Fitting a nanobody to a head completion nuclease

This site on a head completion nuclease mixes acidic and basic side chains with hydrophobic patches and exposed backbone. A binder must cover it while replacing the hydrogen bonds that its polar groups would otherwise make with water. All structures here are models, and every verdict on stronger, weaker or unchanged binding comes from computation, not measurement.

Target: MAGRNTIKTKFECRNPAKYVGDPSNIICRSSWERFFASNLDNNPQVEKWASEEIAIKYVSPKDGEVHRYFVDFLVKFKSGKVVLVEVKPFGQTQPPQKPKKNSNKAVARYHEEYMTFAVNQAKWHAAREFCKRNGFTFEVVTENELRKLGMPI

Starting nanobody: EVQLQASGGGFVQPGGSLRLSCAASGATSRLRQAGWFRQAPGKEREFVSAIYLAIDNTHYYADSVKGRFTISRDNSKNTVYLQMNSLRAEDTATYYCAWARYITDDGDYDYWGQGTQVTVSS

The two are predicted to dock like this:
């Protein structure tokens, strides 16, 4: 999990007319999000895009309460297709592996990783249902897709 | 802050039509979605319709109004409309417009108008 840049930075887009919202206040929370935003900004097939403009309610398995999930991106293509995108490492899309040893530290780390996975699954289930109701598509973009887009990772 | 002005209500006979409008003013740059809700006396507020302001393709209607009501917006203004056709007595309610800072389907809107009365009676 080392190596990701999580410092908030302003993203300055070259094509502000494509952005939905205030193009002077686009905040990227990682280098992966910044790279993906740059790809959307420069892609001629993208008509409109937005960052953190969609709020979807879900029930968190952590506390059983309703929370809001802000999807990383919304993308409208010139074809009319609308895609909601979450940027996430591939490993966080998979259940964590149980540790071979039952030390207190290893068990605690496993439980934290499992809860993160379960919360993400609940969010993404809610996002898929939102997309079904609206005729949108929901995608999780990992390092695999970012590499295909040219990110050197 | 955002101020909402809803108008267009009134008295109409069954089968008639009304057009409601809702204008948002003030700090409107964050607004992304508008919706219409209604509440009849003694009943809970219910969803009527919503429109996504930033992506010109998304609207949603309660089953009870599909085919009779149309939500729309003025492209140059922060104003949304509800065209209500083929009105029935059961459409009698106070109609509220609401605006949200995010695209959402939950009905947890950030700003609410004061309401406008629609009465459908012969």
């Amino acid at each position: 999990m080392a190596g990701r840049n999580t410092i908030k930075t302003k993203f300055e887009c070259r094509n502000p007319a494509k952005y939905v919202g205030d193009p002077s206040n686009i905040i990227c929370r990682s280098s992966w999000e910044r790279f993906f935003a740059s790809n959307l900004d420069n892609n001629p097939q993208v008509e409109k895009w937005a960052s953190e403009e969609i709020a979807i309610k879900y029930v968190s398995p952590k506390d059983g309460e309703v929370h809001r999930y802000f999807v990383d991106f919304l993308v409208k293509f010139k074809s009319g297709k609308v895609v909601l995108v979450e940027v996430k490492p591939f490993g966080q899309t998979q259940p964590p592996q149980k540790p071979k040893k039952n030390s207190n530290k290893a068990v605690a780390r496993y439980h934290e990783e499992y809860m993160t996975f379960a919360v993400n699954q609940a969010k993404w289930h809610a996002a898929r249902e939102f997309c079904k109701r609206n005729g949108f598509t929901f995608e999780v973009v990992t390092e695999n897709e970012l590499r295909k887009l040219g990110m050197p990772i | 802050e955002v101020q909402l002005q809803a108008s267009g209500g009134g008295f109409v006979q069954p089968g008639g039509s009304l057009r409601l409008s809702c204008a948002a003013s003030g700090a409107t740059s964050r607004l992304r979605q508008a919706g219409w809700f209604r509440q009849a006396p003694g009943k809970e507020r219910e969803f009527v319709s919503a429109i996504y302001l930033a992506i010109d393709n998304t609207h949603y209607y309660a089953d009870s109004v599909k085919g009779r009501f149309t939500i729309s917006r003025d492209n140059s203004k922060n104003t949304v409309y509800l065209q209500m056709n083929s009105l029935r007595a059961e459409d009698t309610a106070t109609y509220y417009c609401a605006w949200a800072r995010y695209i959402t389907d939950d009905g947890d809107y950030d700003y609410w108008g004061q309401g406008t009365q629609v009465t459908v009676s012969s």

Numbering runs sequentially along each chain, not by an antibody scheme. Every swap is made in the binder, on the current lead, meaning the best design so far.

The first trial changes threonine 104 to proline and aspartate 108 to glutamate, both in CDR3. Thr104 hydrogen-bonds to the backbone of target Ala55, while Asp108 lies against target Lys57 and forms a salt bridge with target Arg68. The result is a far poorer predicted binder, with no reliable pose. Proline may distort the loop where it meets the target backbone, though either swap could be responsible.

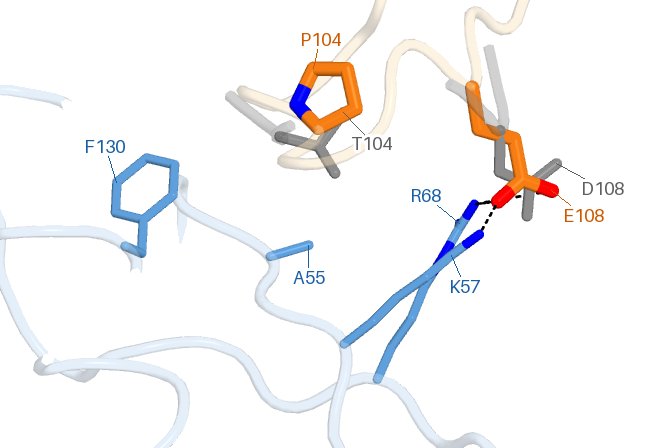
Pro104 and Glu108 near target Ala55, Lys57 and Arg68, with old side chains gray, new ones orange and target residues blue. Dashes in these pictures mark polar contacts in a single prediction; the text counts only contacts that most of the models share.

Next comes isoleucine 103 to tyrosine. Ile103 pairs its backbone with target Glu53 and Ala55 and rests on target Ile54. Predicted binding is far poorer, and the model settles on no trustworthy complex. The larger ring may be hard to accommodate in this design.

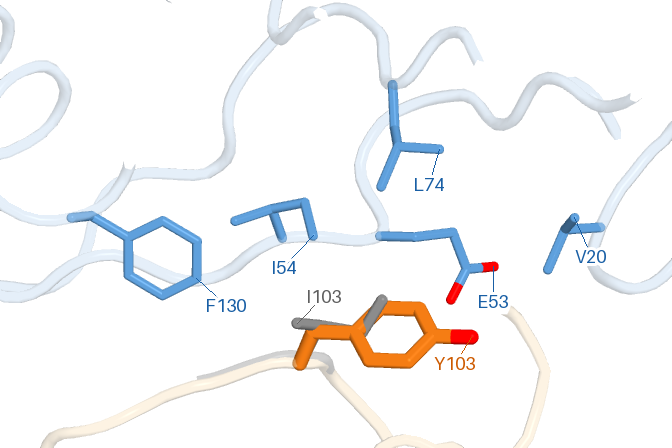
Isoleucine 103 to tyrosine, near target Val20, Glu53 and Ile54.

In CDR1, arginine 32 to serine replaces a side chain that touches target Glu53 and pairs with its charge. This is a poorer predicted binder, again without a dependable pose. Serine, short and neutral, probably cannot replace the salt bridge.

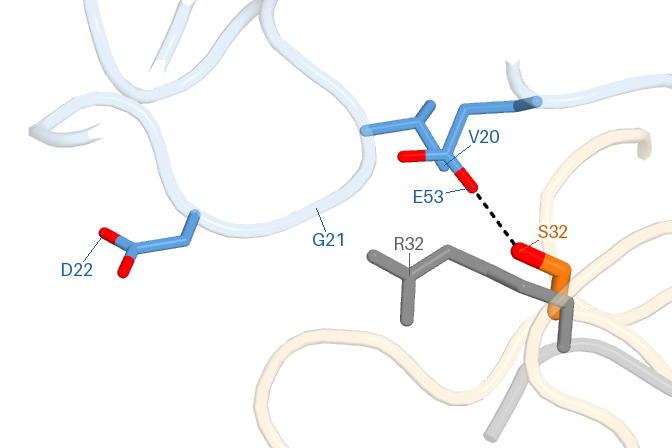
Arginine 32 to serine, near target Glu53.

The following trial combines alanine 54 to lysine, in CDR2, with aspartate 106 to tyrosine, in CDR3. Ala54 contacts target Val20, and Asp106 only grazes target Lys57. The pair gives a better predicted binder and becomes the current lead. Lys54 stays on Val20, while Tyr106 lies against target Arg133 and hydrogen-bonds to it. Binder Ile55 trades target Phe136 for Val20, and binder Tyr52 stops packing against target Asn134. Aromatic rings suit arginine's flat, charged end, which may help, but neither swap is tested alone.

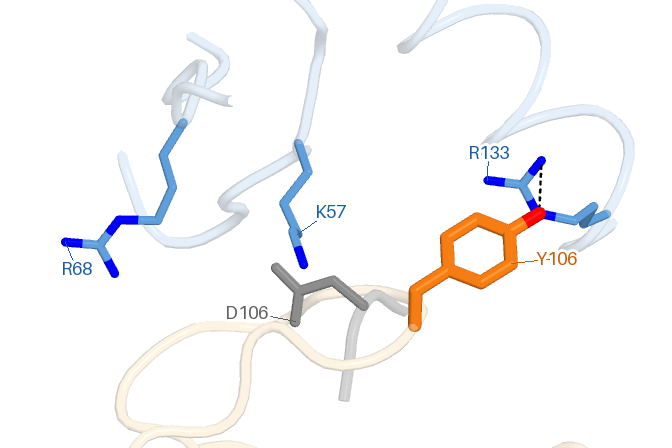
Aspartate 106 to tyrosine, near target Lys57, Arg68 and Arg133.

Aspartate 108 to glutamate is then paired with aspartate 110 to asparagine. In the current lead, Asp108 rests on target Lys57 and Asp110 brushes target Arg68. The design is a poorer predicted binder. Glu108 forms salt bridges with both basic residues, while Asn110 makes no lasting contact. Losing a negative charge near this basic patch may outweigh the new bridges.

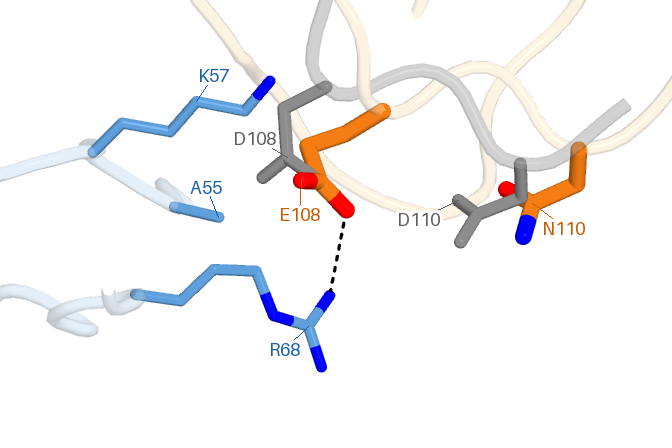
Glu108 and Asn110, with target Lys57 and Arg68.

Another trial takes threonine 58 to isoleucine and glycine 107 to histidine. Thr58, in CDR2, now has no regular target contact, and Gly107 only skims target Lys57. A better predicted binder results and takes over as the current lead. Ile58 lightly touches target Val82 and Phe136, suitable hydrophobic neighbors, while His107 has no persistent partner. Such sparse contacts do not clearly explain the gain.

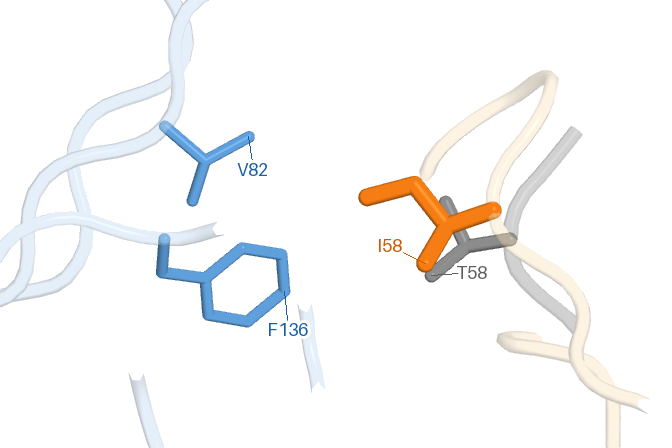
Threonine 58 to isoleucine, near target Val82 and Phe136.

Arginine 32 to lysine comes with aspartate 105 to histidine. Arg32 bridges to target Glu53, while Asp105 sits on target Phe130 and bridges to target Arg133. Together they make a far poorer predicted binder with no credible pose. Histidine gives up the negative charge, and lysine lacks arginine's broad hydrogen-bonding end, so both charge pairs may suffer.

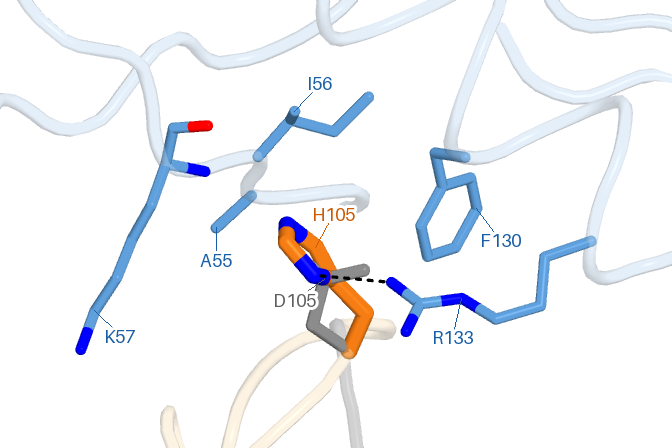
Aspartate 105 to histidine, near target Phe130 and Arg133.

The next swaps are aspartate 56 to glutamate and tyrosine 102 to histidine. Asp56 has a backbone hydrogen bond with target Lys76, and Tyr102 covers target Glu53, Ala55 and Phe70. This variant is a far poorer predicted binder, and its placement is uncertain. A smaller, more polar ring may cover that surface less well, although the longer acid could also contribute.

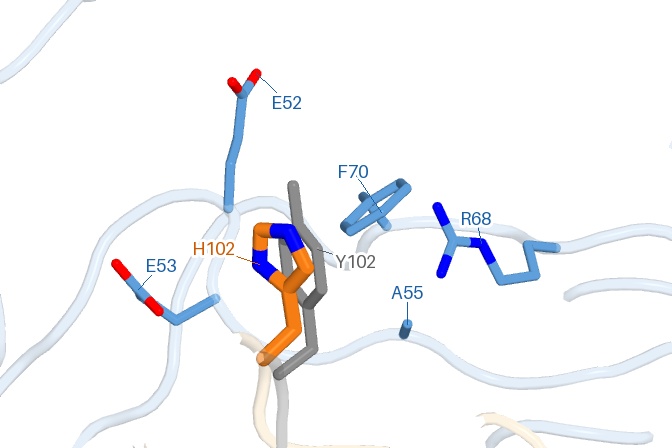
Tyrosine 102 to histidine, near target Glu53, Ala55 and Phe70.

Isoleucine 103 to tyrosine is tried again, now on the current lead, where Ile103 still touches target Ile54 and pairs with the neighboring backbone. This time it yields a better predicted binder and is carried forward. Tyr103 keeps the backbone bonds and spreads across target Val20, Glu53 and Ile54, while binder Asp56 comes close to the like-charged target Glu47. The wider packing plausibly helps. Since the same swap fared badly in the starting design, its value appears to depend on the intervening changes.

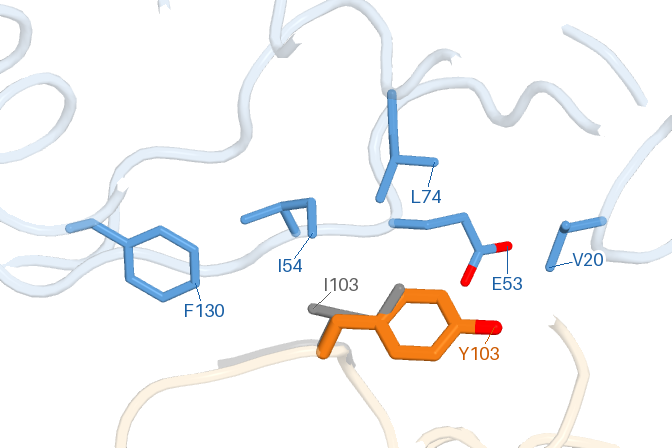
Isoleucine 103 to tyrosine, with target Val20, Glu53 and Ile54.

Leucine 31 to serine is combined with asparagine 57 to glycine. Leu31 has no consistent target contact, and Asn57 just reaches target Lys76. Predicted binding is about the same, so the current lead stands. Ser31 stays free, Gly57 remains marginal, and binder Ile58 settles against target Phe136. Neither replaced side chain seems to contribute much.

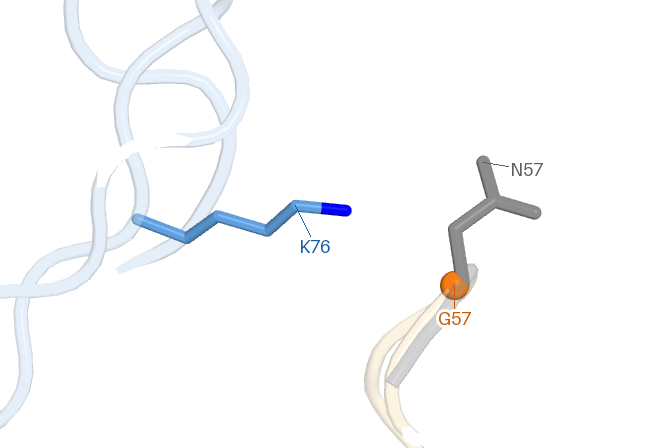
Asparagine 57 to glycine, near target Lys76.

Leucine 31 to serine is then made alone, at that same uncontacted CDR1 position. The design is a comparable predicted binder and is not kept. Serine also finds no partner, which probably explains the indifference.

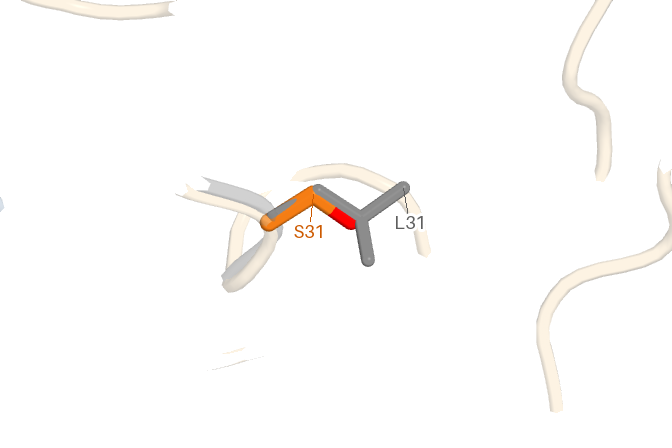
Leucine 31 to serine, with no target residue close enough to draw.

Glutamine 33 to threonine accompanies threonine 104 to glutamine. Gln33 has no stable target contact, whereas Thr104 bonds to the backbone of target Ala55. Predicted binding hardly moves, and the current lead remains. Thr33 stays unengaged, and Gln104 only brushes target Ala55 and Phe130. Binder Asp108 loses its hold on target Lys57 and Arg68, but binder Asp105, Tyr106 and Ile58 gain contacts with target Asn134, Ala55 and Phe136, respectively. These changes may cancel out.

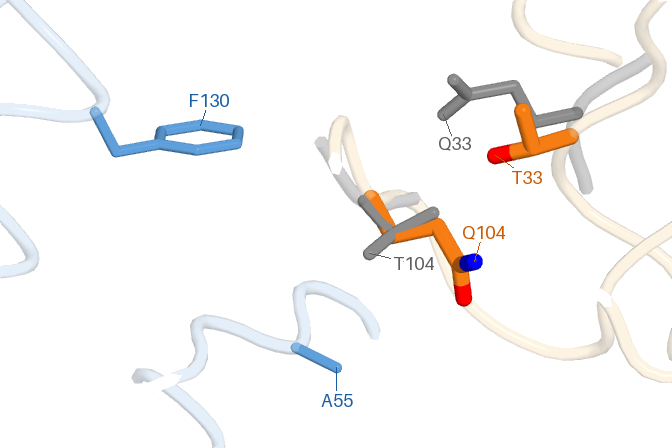
Gln104 and Thr33, with target Ala55 and Phe130.

Asparagine 57 to glycine, on its own, removes a side chain at the fringe of target Lys76. It makes an equivalent predicted binder and is set aside. The faint contact survives, suggesting that the amide adds little.

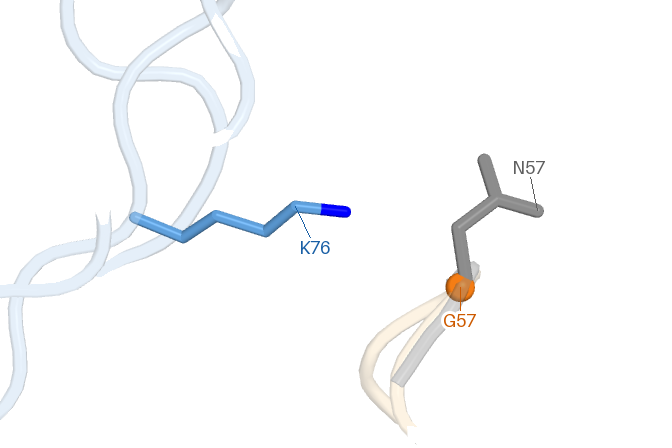
Asparagine 57 to glycine, beside target Lys76.

Aspartate 56 to methionine is tried with aspartate 110 to glycine. Asp56 has its backbone bond with target Lys76 and lies near target Glu47, while Asp110 now bridges to target Arg68. The outcome is a far poorer predicted binder. Met56 packs against target Leu74, Lys76 and Val82, and binder Ile58 against target Phe136, but the backbone bond and the salt bridge disappear. Added hydrophobic contact apparently cannot compensate, and glycine may also loosen CDR3.

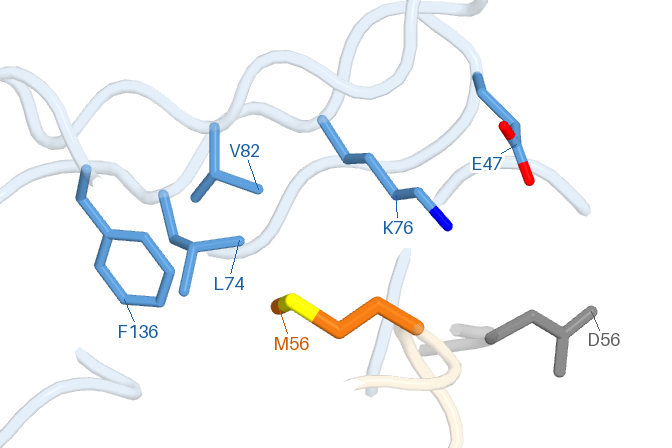
Aspartate 56 to methionine, near target Glu47, Leu74, Lys76 and Val82.

Arginine 32 to tyrosine is joined by tyrosine 52 to phenylalanine. Arg32 pairs with target Glu53, and Tyr52, in CDR2, rests on target Phe136. Predicted binding is far poorer. Tyr32 touches target Val20 and Gly21 and hydrogen-bonds to Glu53, while Phe52 stays on Phe136. Binder Tyr103 loses its packing against Glu53. The missing salt bridge is a likely cause, though the lost hydroxyl at position 52 may matter too.

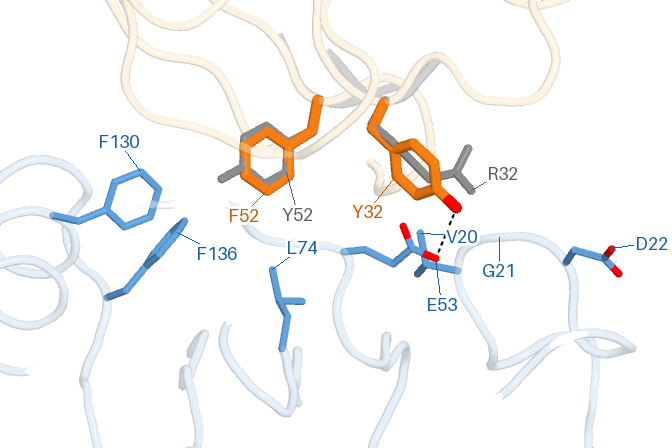
Tyr32 and Phe52, with target Val20, Gly21, Glu53 and Phe136.

The best design overall carries Lys54, Ile58, Tyr103, Tyr106 and His107. It is a far better predicted binder than the start, with a confidently modelled interface.

Final nanobody: EVQLQASGGGFVQPGGSLRLSCAASGATSRLRQAGWFRQAPGKEREFVSAIYLKIDNIHYYADSVKGRFTISRDNSKNTVYLQMNSLRAEDTATYYCAWARYYTDYHDYDYWGQGTQVTVSS

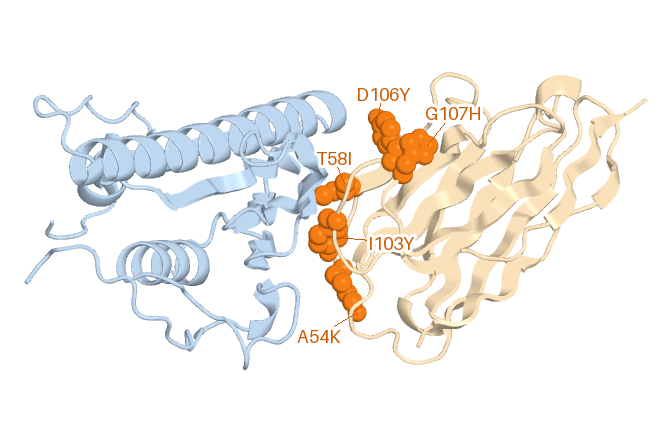
The final complex, with the target pale blue, the binder pale orange and side chains that differ from the start as orange spheres.

For this target, the predictions favor a CDR3 that pairs its backbone with target Glu53 and Ala55, with tyrosine at binder position 102 and, once the other retained swaps are present, at 103. Matched charges surround this core: binder Arg30 and Arg32 meet target Glu53, binder Asp105 meets target Arg133, and binder Asp108 and Asp110 face the target's Lys57 and Arg68 patch. Binder Tyr52, Lys54 and Ile55 cover the hydrophobic surface of target Phe136, Val20 and Leu74, while framework Tyr60 hydrogen-bonds to target Asn134.

Binder positions 31 and 57 tolerate smaller residues, and 104 accepts glutamine alongside Thr33. The predictions discourage replacing Arg32 and, on the weaker evidence of paired swaps, replacing Asp56, Tyr102, Asp105 or Asp110, or putting proline at 104. Extra packing appears most useful when it leaves the charge pairs and backbone bonds intact.